# Shaping a nanobody interface against an ISLre2 family transposase

The target is an ISLre2 family transposase from Eubacteriales, or possibly one domain of it: MINSIQHFQEQGVKNLTEIFSHYTDDLTKFAEMVYGVTKEVTKLGLSLIKEELESYDELLRKRQDLRKGWYIERRDETKLLTSLGEICYSRTYFHNKETGEYCYLLDRLMGLESHARIS

The starting binder is a nanobody of 117 residues: QVQLQESGGGLVQAGGSLRLSCAASGSGPPFPIMGWYRQAPGKQRELVAVIASYATIYADSVKGRFTISRDNAKNTVYLQMDSLRPEDTAVYYCNAIGPSSTDDEYWGQGTQVTVSS

This is the structural model for those sequences.
Amino acid sequence: MINSIQHFQEQGVKNLTEIFSHYTDDLTKFAEMVYGVTKEVTKLGLSLIKEELESYDELLRKRQDLRKGWYIERRDETKLLTSLGEICYSRTYFHNKETGEYCYLLDRLMGLESHARIS
Amino acid sequence: QVQLQESGGGLVQAGGSLRLSCAASGSGPPFPIMGWYRQAPGKQRELVAVIASYATIYADSVKGRFTISRDNAKNTVYLQMDSLRPEDTAVYYCNAIGPSSTDDEYWGQGTQVTVSS
């Protein structure tokens, strides 16, 4: 998995350089430059948040000792609306065979769930 | 073959600090998940801390006192142990999970940490 910082260094910096080059060629394009810079920075921010969420989900999937009694049912894609925009990320649906409860443990860990209970 | 080598264990007085290191041999991309486990005499091996790219999780008993970190360039994981207590006495084991879908889990030989009262 390529992390968000590495991708920004390889592609984001290139995109920003091109944006400033066009602006330097025509200073009346100041507003277009601001829009382009904002878009690139926002893209990085969303990617960092997605990577954070999926990193915790990976820990929960691979370390059964972090989720005793909970078994993997499936992995789902979902969306989270943030102040930076919408994030599409994967999270794992778990089943507790002792209580019968189903839960996205990532949401519980992050305080994102509205109605789930842990027993 | 990948080998994990722990270092930094030893004898320390209660309230003291130790820093454990675990270096993975071989070349290749960083392990997705690395961590530390411990086993006291007569007890089952238990989680201390795990780290993925950014995410970290700690056992409740060490939260606030221990800090896990990693250096991906050196393929090394660290455990900073502060405010040590006699109940932290155990053999500490390094753990790593490989990137493949096969059963690639690696364990170190362990390093003894002894906290005297």
């Amino acid at each position: 998995m390529i992390n968000s910082i590495q991708h920004f260094q390889e592609q984001g910096v290139k995109n920003l350089t091109e944006i400033f080059s066009h602006y330097t060629d025509d200073l009346t394009k100041f507003a277009e430059m601001v829009y382009g810079v904002t878009k690139e920075v926002t893209k990085l921010g969303l990617s960092l948040i997605k990577e954070e969420l999926e990193s915790y989900d990976e820990l929960l999937r691979k370390r059964q000792d972090l989720r005793k009694g909970w078994y993997i049912e499936r992995r789902d894609e979902t969306k989270l609306l943030t102040s930076l925009g919408e994030i599409c990320y994967s999270r794992t649906y778990f089943h507790n065979k002792e209580t019968g409860e189903y839960c996205y443990l990532l949401d519980r860990l992050m305080g994102l769930e509205s109605h789930a209970r842990i027993s | 073959q990948v080998q994990l080598q722990e270092s930094g264990g030893g004898l320390v007085q209660a309230g003291g600090s130790l820093r454990l290191s675990c270096a993975a041999s071989g070349s290749g991309p960083p392990f997705p998940i690395m961590g530390w486990y411990r086993q006291a005499p007569g007890k089952q091996r238990e989680l201390v801390a795990v780290i993925a790219s950014y995410a970290t999780i700690y056992a409740d008993s060490v939260k606030g006192r221990f800090t896990i970190s990693r250096d991906n360039a050196k393929n090394t994981v660290y455990l900073q142990m502060d405010s040590l207590r006699p109940e932290d006495t155990a053999v500490y084991y390094c753990n790593a999970i490989g990137p493949s879908s096969t059963d690639d889990e690696y364990w170190g030989q362990g390093t003894q940490v002894t906290v005297s009262s």

The site is largely helical. Target Tyr56, Leu59 and Leu66 form a hydrophobic patch that meets the nanobody's CDR2 loop, while target Lys62 and Arg63 face CDR1 and CDR3. From the nanobody framework, Tyr37 hydrogen-bonds to target Arg63 and Asp65.

All structures and binding effects described here are predicted by computation, and none has been measured in a laboratory. Each round mutates the best design so far, and residues are numbered sequentially along each chain, without an antibody numbering scheme.

## The loops along the target helix

Round 1 combines I33V and Y54R. Binder Ile33 rests against target Leu59, Lys62 and Arg63, while binder Tyr54 only grazes target Glu52 and Ser55. Predicted affinity rises, and both mutations are carried forward. Val33 keeps the same partners. Arg54 forms a salt bridge with target Glu52, lies against Glu51 and makes a backbone hydrogen bond with Ser55, which also gains a hydrogen bond from binder Ser53. A positive charge beside two glutamates is a plausible benefit, although this round cannot separate the two mutations.

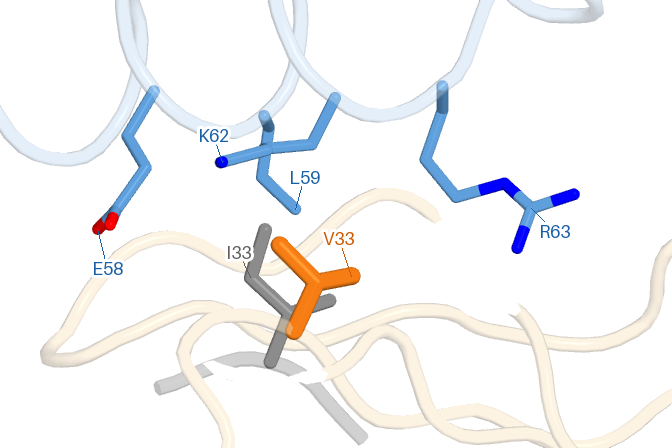
I33V beside target Glu58, Leu59, Lys62 and Arg63, with the old side chain gray, the new one orange and target residues blue. Only one of the repeated predictions is pictured each time, with dashes for its possible hydrogen bonds; the text counts only contacts that most of the models share.

Round 2 makes two CDR3 mutations, I97T and D103R. Binder Ile97 lies against target Lys62 and Arg63, and binder Asp103 forms a salt bridge with that lysine. The pair is predicted to diminish binding greatly and is dropped. No reliable bound structure emerges. Lost hydrophobic contact and a new positive charge facing the lysine could each contribute.

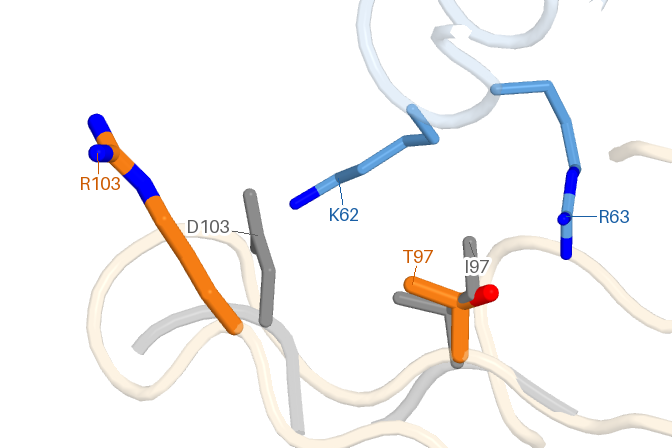
I97T and D103R overlaid on the earlier design's pose, near target Lys62 and Arg63.

Round 3 tests I97L alone, changing the shape of the side chain that meets target Lys62 and Arg63. Predicted affinity falls steeply, so isoleucine stays. The variant cannot be placed on the target with confidence. Because leucine matches isoleucine in size and is similarly hydrophobic, the result suggests that the position of the branch matters for fitting against these long target side chains.

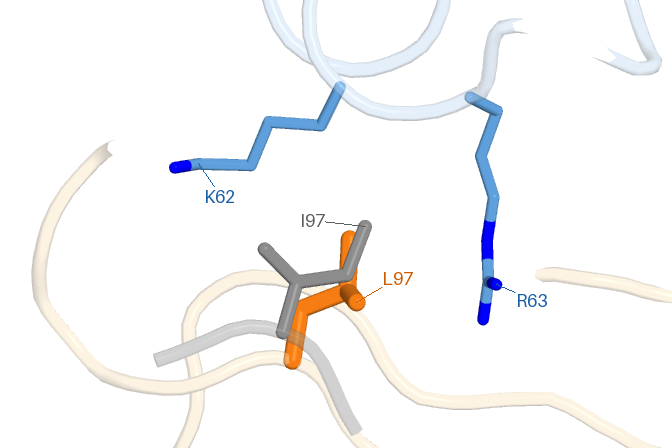
I97L with target Lys62 and Arg63.

In round 4, V50R accompanies E105W. Binder Val50 touches target Leu59, and binder Glu105 pairs with the charge of target Arg63. There is a large fall in predicted affinity, and neither mutation is kept. The model offers no dependable contacts to inspect, but placing a charge against a leucine and removing an arginine's acidic partner are both likely to be costly.

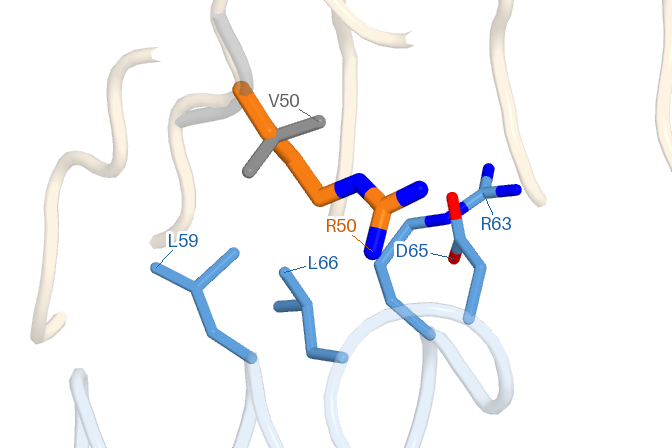
V50R overlaid on the earlier design's pose, with target Leu59, Arg63, Asp65 and Leu66.

Round 5 introduces T56W at a CDR2 residue that makes a backbone hydrogen bond with target Tyr56. Predicted affinity is essentially unchanged, and threonine is retained. Trp56 makes the same bond, as might be expected of a main-chain contact. Elsewhere, binder Pro32 settles against target Lys62, while binder Ala55 loses a backbone hydrogen bond with target Ser55. The large ring appears to bring no net benefit.

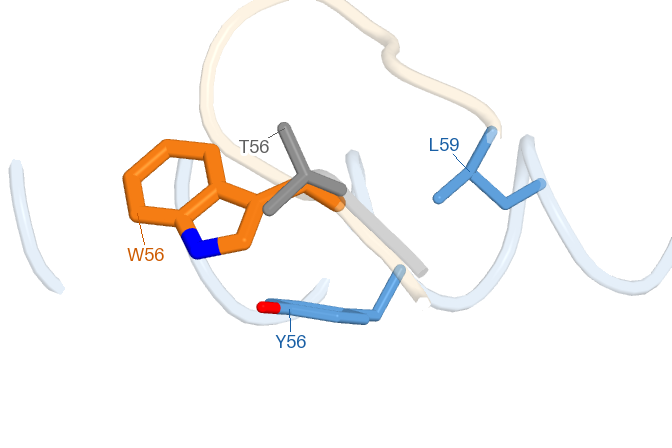
T56W next to target Tyr56 and Leu59.

## Around target Lys62 and Arg63

Round 6 places P32R in CDR1, where the proline makes only glancing contact with target Glu58 and Lys62. The mutation is predicted to diminish binding severely and is discarded. The variant has no well-defined position on the target. Arginine could in principle pair with the glutamate, but its bulk, or its charge so near the lysine, may outweigh that attraction.

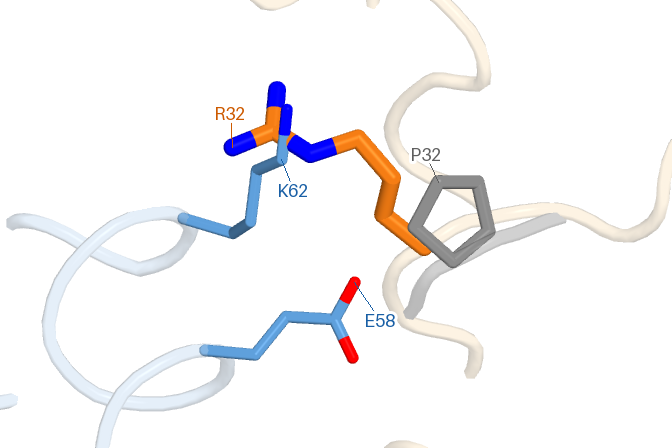
P32R superimposed on the earlier design's pose, beside target Glu58 and Lys62.

Round 7 pairs P32L with S100N. Binder Pro32 again starts at the fringe of target Glu58 and Lys62, and binder Ser100, in CDR3, just brushes the same lysine. Predicted affinity falls sharply, leaving the best design so far unchanged. No convincing complex is modelled. A second large side chain at position 32 fits the idea of limited room, although the asparagine could also be responsible.

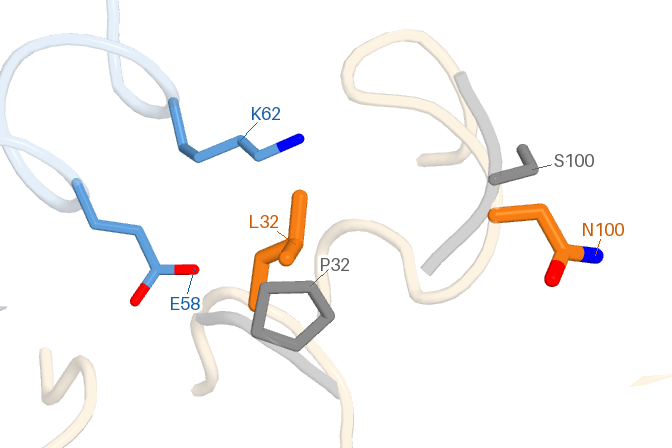
P32L and S100N on the earlier design's pose, with target Glu58 and Lys62.

With E105R, round 8 reverses the charge of a binder residue that forms a salt bridge with target Arg63. Predicted affinity falls a long way, and the glutamate remains. The bound arrangement becomes uncertain, most likely because an attractive pair has given way to two neighbouring positive charges. Unlike round 4, this round ties the loss to position 105 alone.

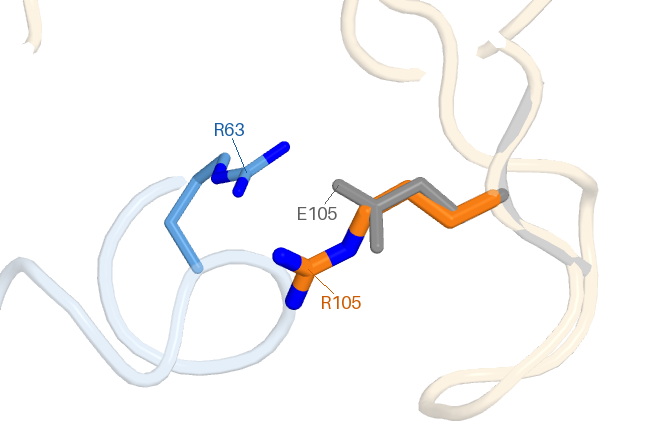
E105R overlaid on the earlier design's pose, beside target Arg63.

## The rim of the interface

Round 9 makes S53N in CDR2, where the serine hydrogen-bonds to target Ser55. This mutation is predicted to boost binding and joins the best design so far. Asn53 instead contacts target Glu51 and hydrogen-bonds to it. Binder Arg54 exchanges its simple contact with that glutamate for a second salt bridge, while binder Arg54 and Ala55 both lose backbone hydrogen bonds with target Ser55. The longer amide side chain seems to help the loop engage the two glutamates, more than repaying the lost bonds.

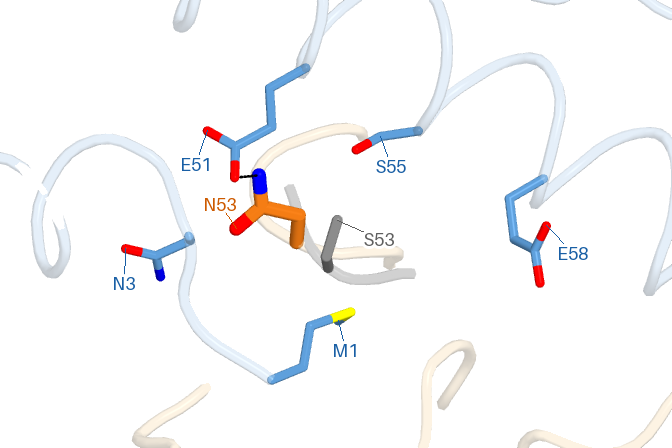
S53N among target Asn3, Glu51, Ser55 and Glu58.

Round 10 tests S100D at the CDR3 serine that skims target Lys62. Predicted affinity rises, and the aspartate is adopted. Asp100 still hardly touches the lysine, so direct contacts do not explain the gain. One possibility is longer-range attraction between the added negative charge and this basic part of the target.

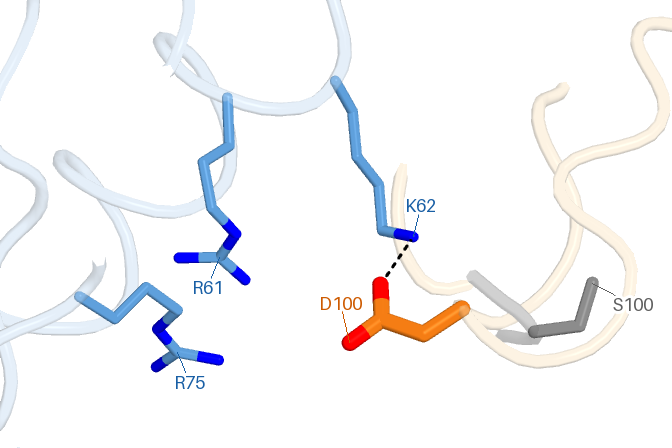
S100D with target Arg61, Lys62 and Arg75.

Round 11 applies P32A to the binder proline, which by now rests against target Lys62. Predicted affinity holds about level, and the mutation is not taken up. Ala32 preserves the lysine contact, although binder Val33 loses a contact with target Glu58. The proline ring therefore seems dispensable, and comparison with arginine and leucine suggests that compactness matters more.

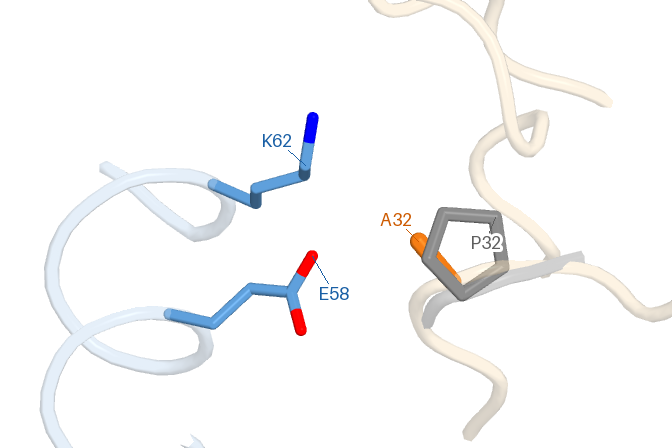
P32A near target Glu58 and Lys62.

## CDR2 and CDR3 across the helical face

Round 12 introduces A55R where the binder alanine sits against target Ser55 and Tyr56. Predicted affinity falls, so alanine is kept. Arg55 retains both contacts, reaches target Leu59 and forms a salt bridge with target Glu52, but binder Arg54 loses its own bridge to that glutamate. Binder Ala52 gains contact with target Ser55, and binder Asp100 pairs with target Arg61. Meanwhile, binder Leu47 and Val50 part from target Leu66 and Arg63, respectively. The new arginine may compete with its neighbour and shift the nanobody, so that new salt bridges come at the expense of existing packing.

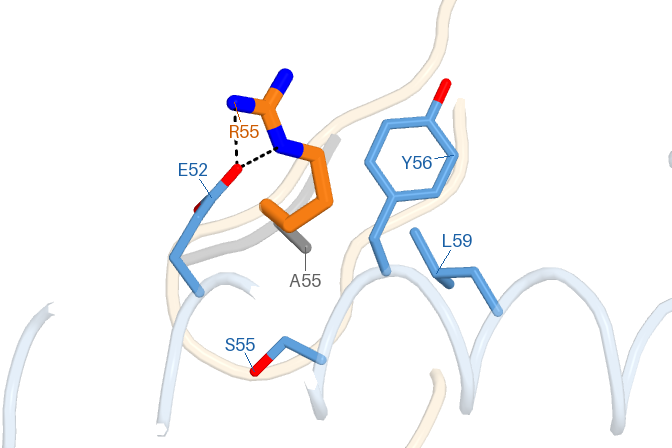
A55R with target Glu52, Ser55, Tyr56 and Leu59.

Round 13 combines R54D and A55F. Binder Arg54 bridges target Glu51 and Glu52, and binder Ala55 adjoins target Ser55 and Tyr56. Together the mutations are predicted to diminish binding drastically, and both are rejected. No trustworthy interface results. Aspartate would be expected to repel the glutamates, and phenylalanine may crowd the helix, but their separate effects are unknown.

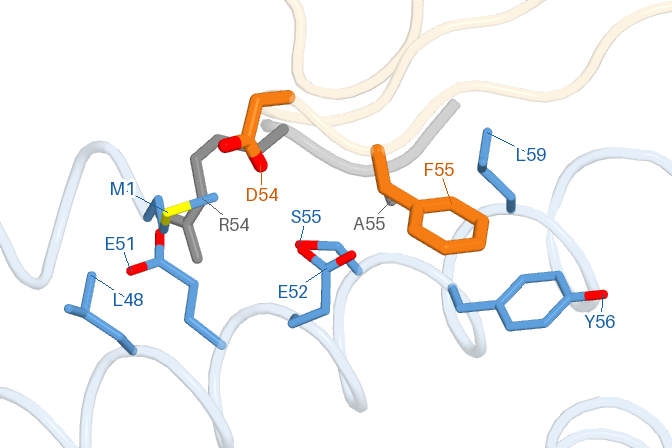
R54D and A55F with target Glu51, Glu52, Ser55 and Tyr56.

Round 14 makes two conservative mutations, I57L and I97V. Binder Ile57 covers target Tyr56, Leu59 and Leu66, while binder Ile97 meets target Lys62 and Arg63. The result is a fall in predicted affinity, and both isoleucines stay. Each replacement keeps its partners, and binder Ala55 gains contact with target Leu59. However, binder Val33, Leu47 and Val50 lose touch with target Glu58, Leu66 and Arg63, respectively. A small change of shape at either position may loosen the surrounding fit.

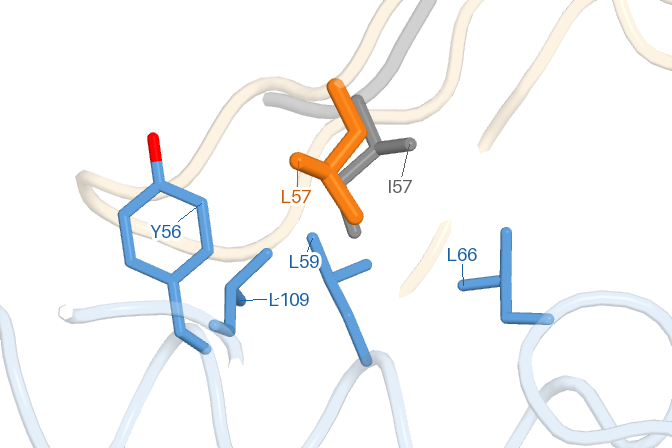
I57L beside target Tyr56, Leu59, Leu66 and Leu109.

Round 15 puts two tyrosines into CDR3 through G98Y and D100Y. Binder Gly98 makes a backbone hydrogen bond with target Lys62, which binder Asp100 only grazes. Predicted affinity falls heavily, and the pair is set aside. The variant's placement is too uncertain to assign contacts. The loop may need glycine's backbone freedom, lack room for the rings or miss the negative charge.

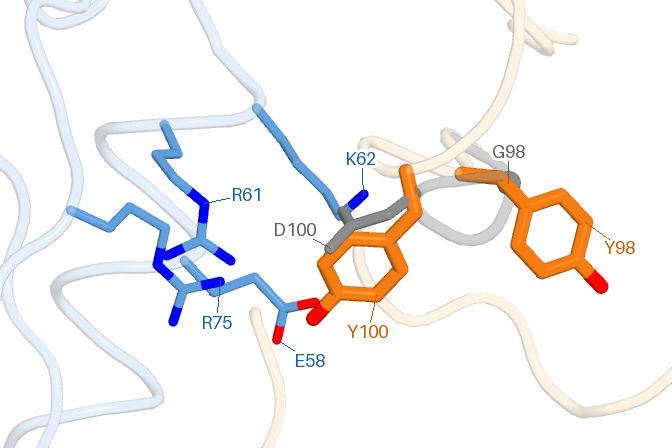
G98Y and D100Y on the earlier design's pose, with target Glu58, Arg61, Lys62 and Arg75.

In round 16, A52S and A55G alter two small CDR2 residues. Binder Ala52 touches target Leu59, and binder Ala55 touches target Ser55 and Tyr56. The combination is predicted to diminish binding greatly, so both alanines remain. The model finds no reliable way to seat this variant. Serine's hydroxyl may be poorly suited to the leucine surface, while glycine removes a contacting methyl group and could make the loop too flexible.

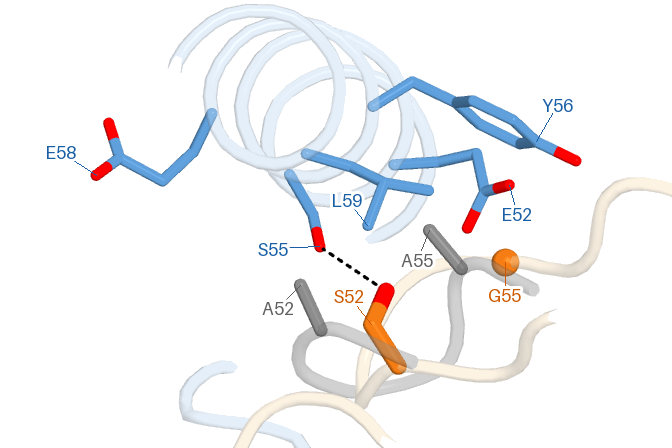
A52S and A55G near target Ser55, Tyr56 and Leu59.

Round 17 uses R54Y to restore the starting tyrosine in place of the arginine that bridges target Glu51 and Glu52. Predicted affinity falls, and arginine is retained. Tyr54 leans against target Ile2 and can form neither salt bridge. This single reversal supports a contribution from Arg54 itself, probably through its charge, but leaves open what I33V adds.

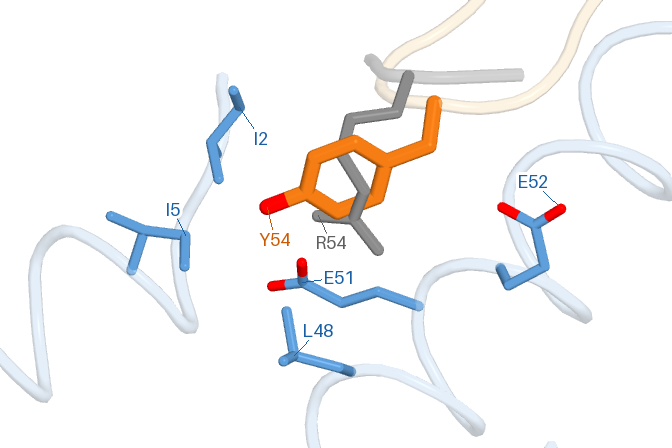
R54Y with target Ile2, Leu48, Glu51 and Glu52.

## The interface as a whole

The best design overall emerges from round 10 and carries I33V, S53N, Y54R and S100D: QVQLQESGGGLVQAGGSLRLSCAASGSGPPFPVMGWYRQAPGKQRELVAVIANRATIYADSVKGRFTISRDNAKNTVYLQMDSLRPEDTAVYYCNAIGPDSTDDEYWGQGTQVTVSS

Its predicted affinity is far above that of the starting nanobody, and its interface is modelled with moderate confidence.

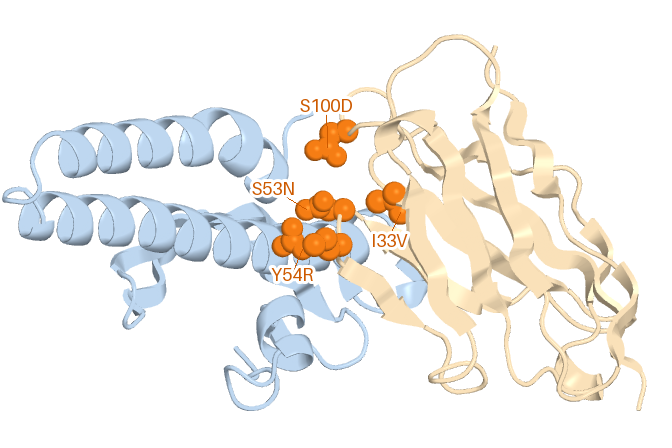
The whole final complex, with the target pale blue, the binder pale orange and side chains that differ from the start shown as orange spheres.

The predictions favor a binder that matches three zones of the target. At the acidic end, target Glu51 and Glu52 are best served by a positive Arg54 with a hydrogen-bonding Asn53 beside it. The hydrophobic patch of target Tyr56, Leu59 and Leu66 suits aliphatic binder residues: Val33, Leu47, Val50 and Ile57, with small alanines at 52 and 55. At the basic end, target Lys62 and Arg63 take salt bridges from binder Asp103 and Glu105, close packing from Ile97, and hydrogen bonds from Tyr37, Asn95 and the Gly98 backbone. A further acid at binder position 100 is also predicted to help.

The same predictions argue against positive charge facing the basic end, bulk at binder positions 32 and 55, and even a change of branching at 97. Replacing binder Val50, Ala52, Ile57, Gly98 or Asp103 also looks risky, although that evidence comes only from paired mutations. Position 56 tolerates tryptophan without benefit. Overall, the favored approach is to preserve the closely fitted hydrophobic centre and add complementary charges and hydrogen bonds around its rim.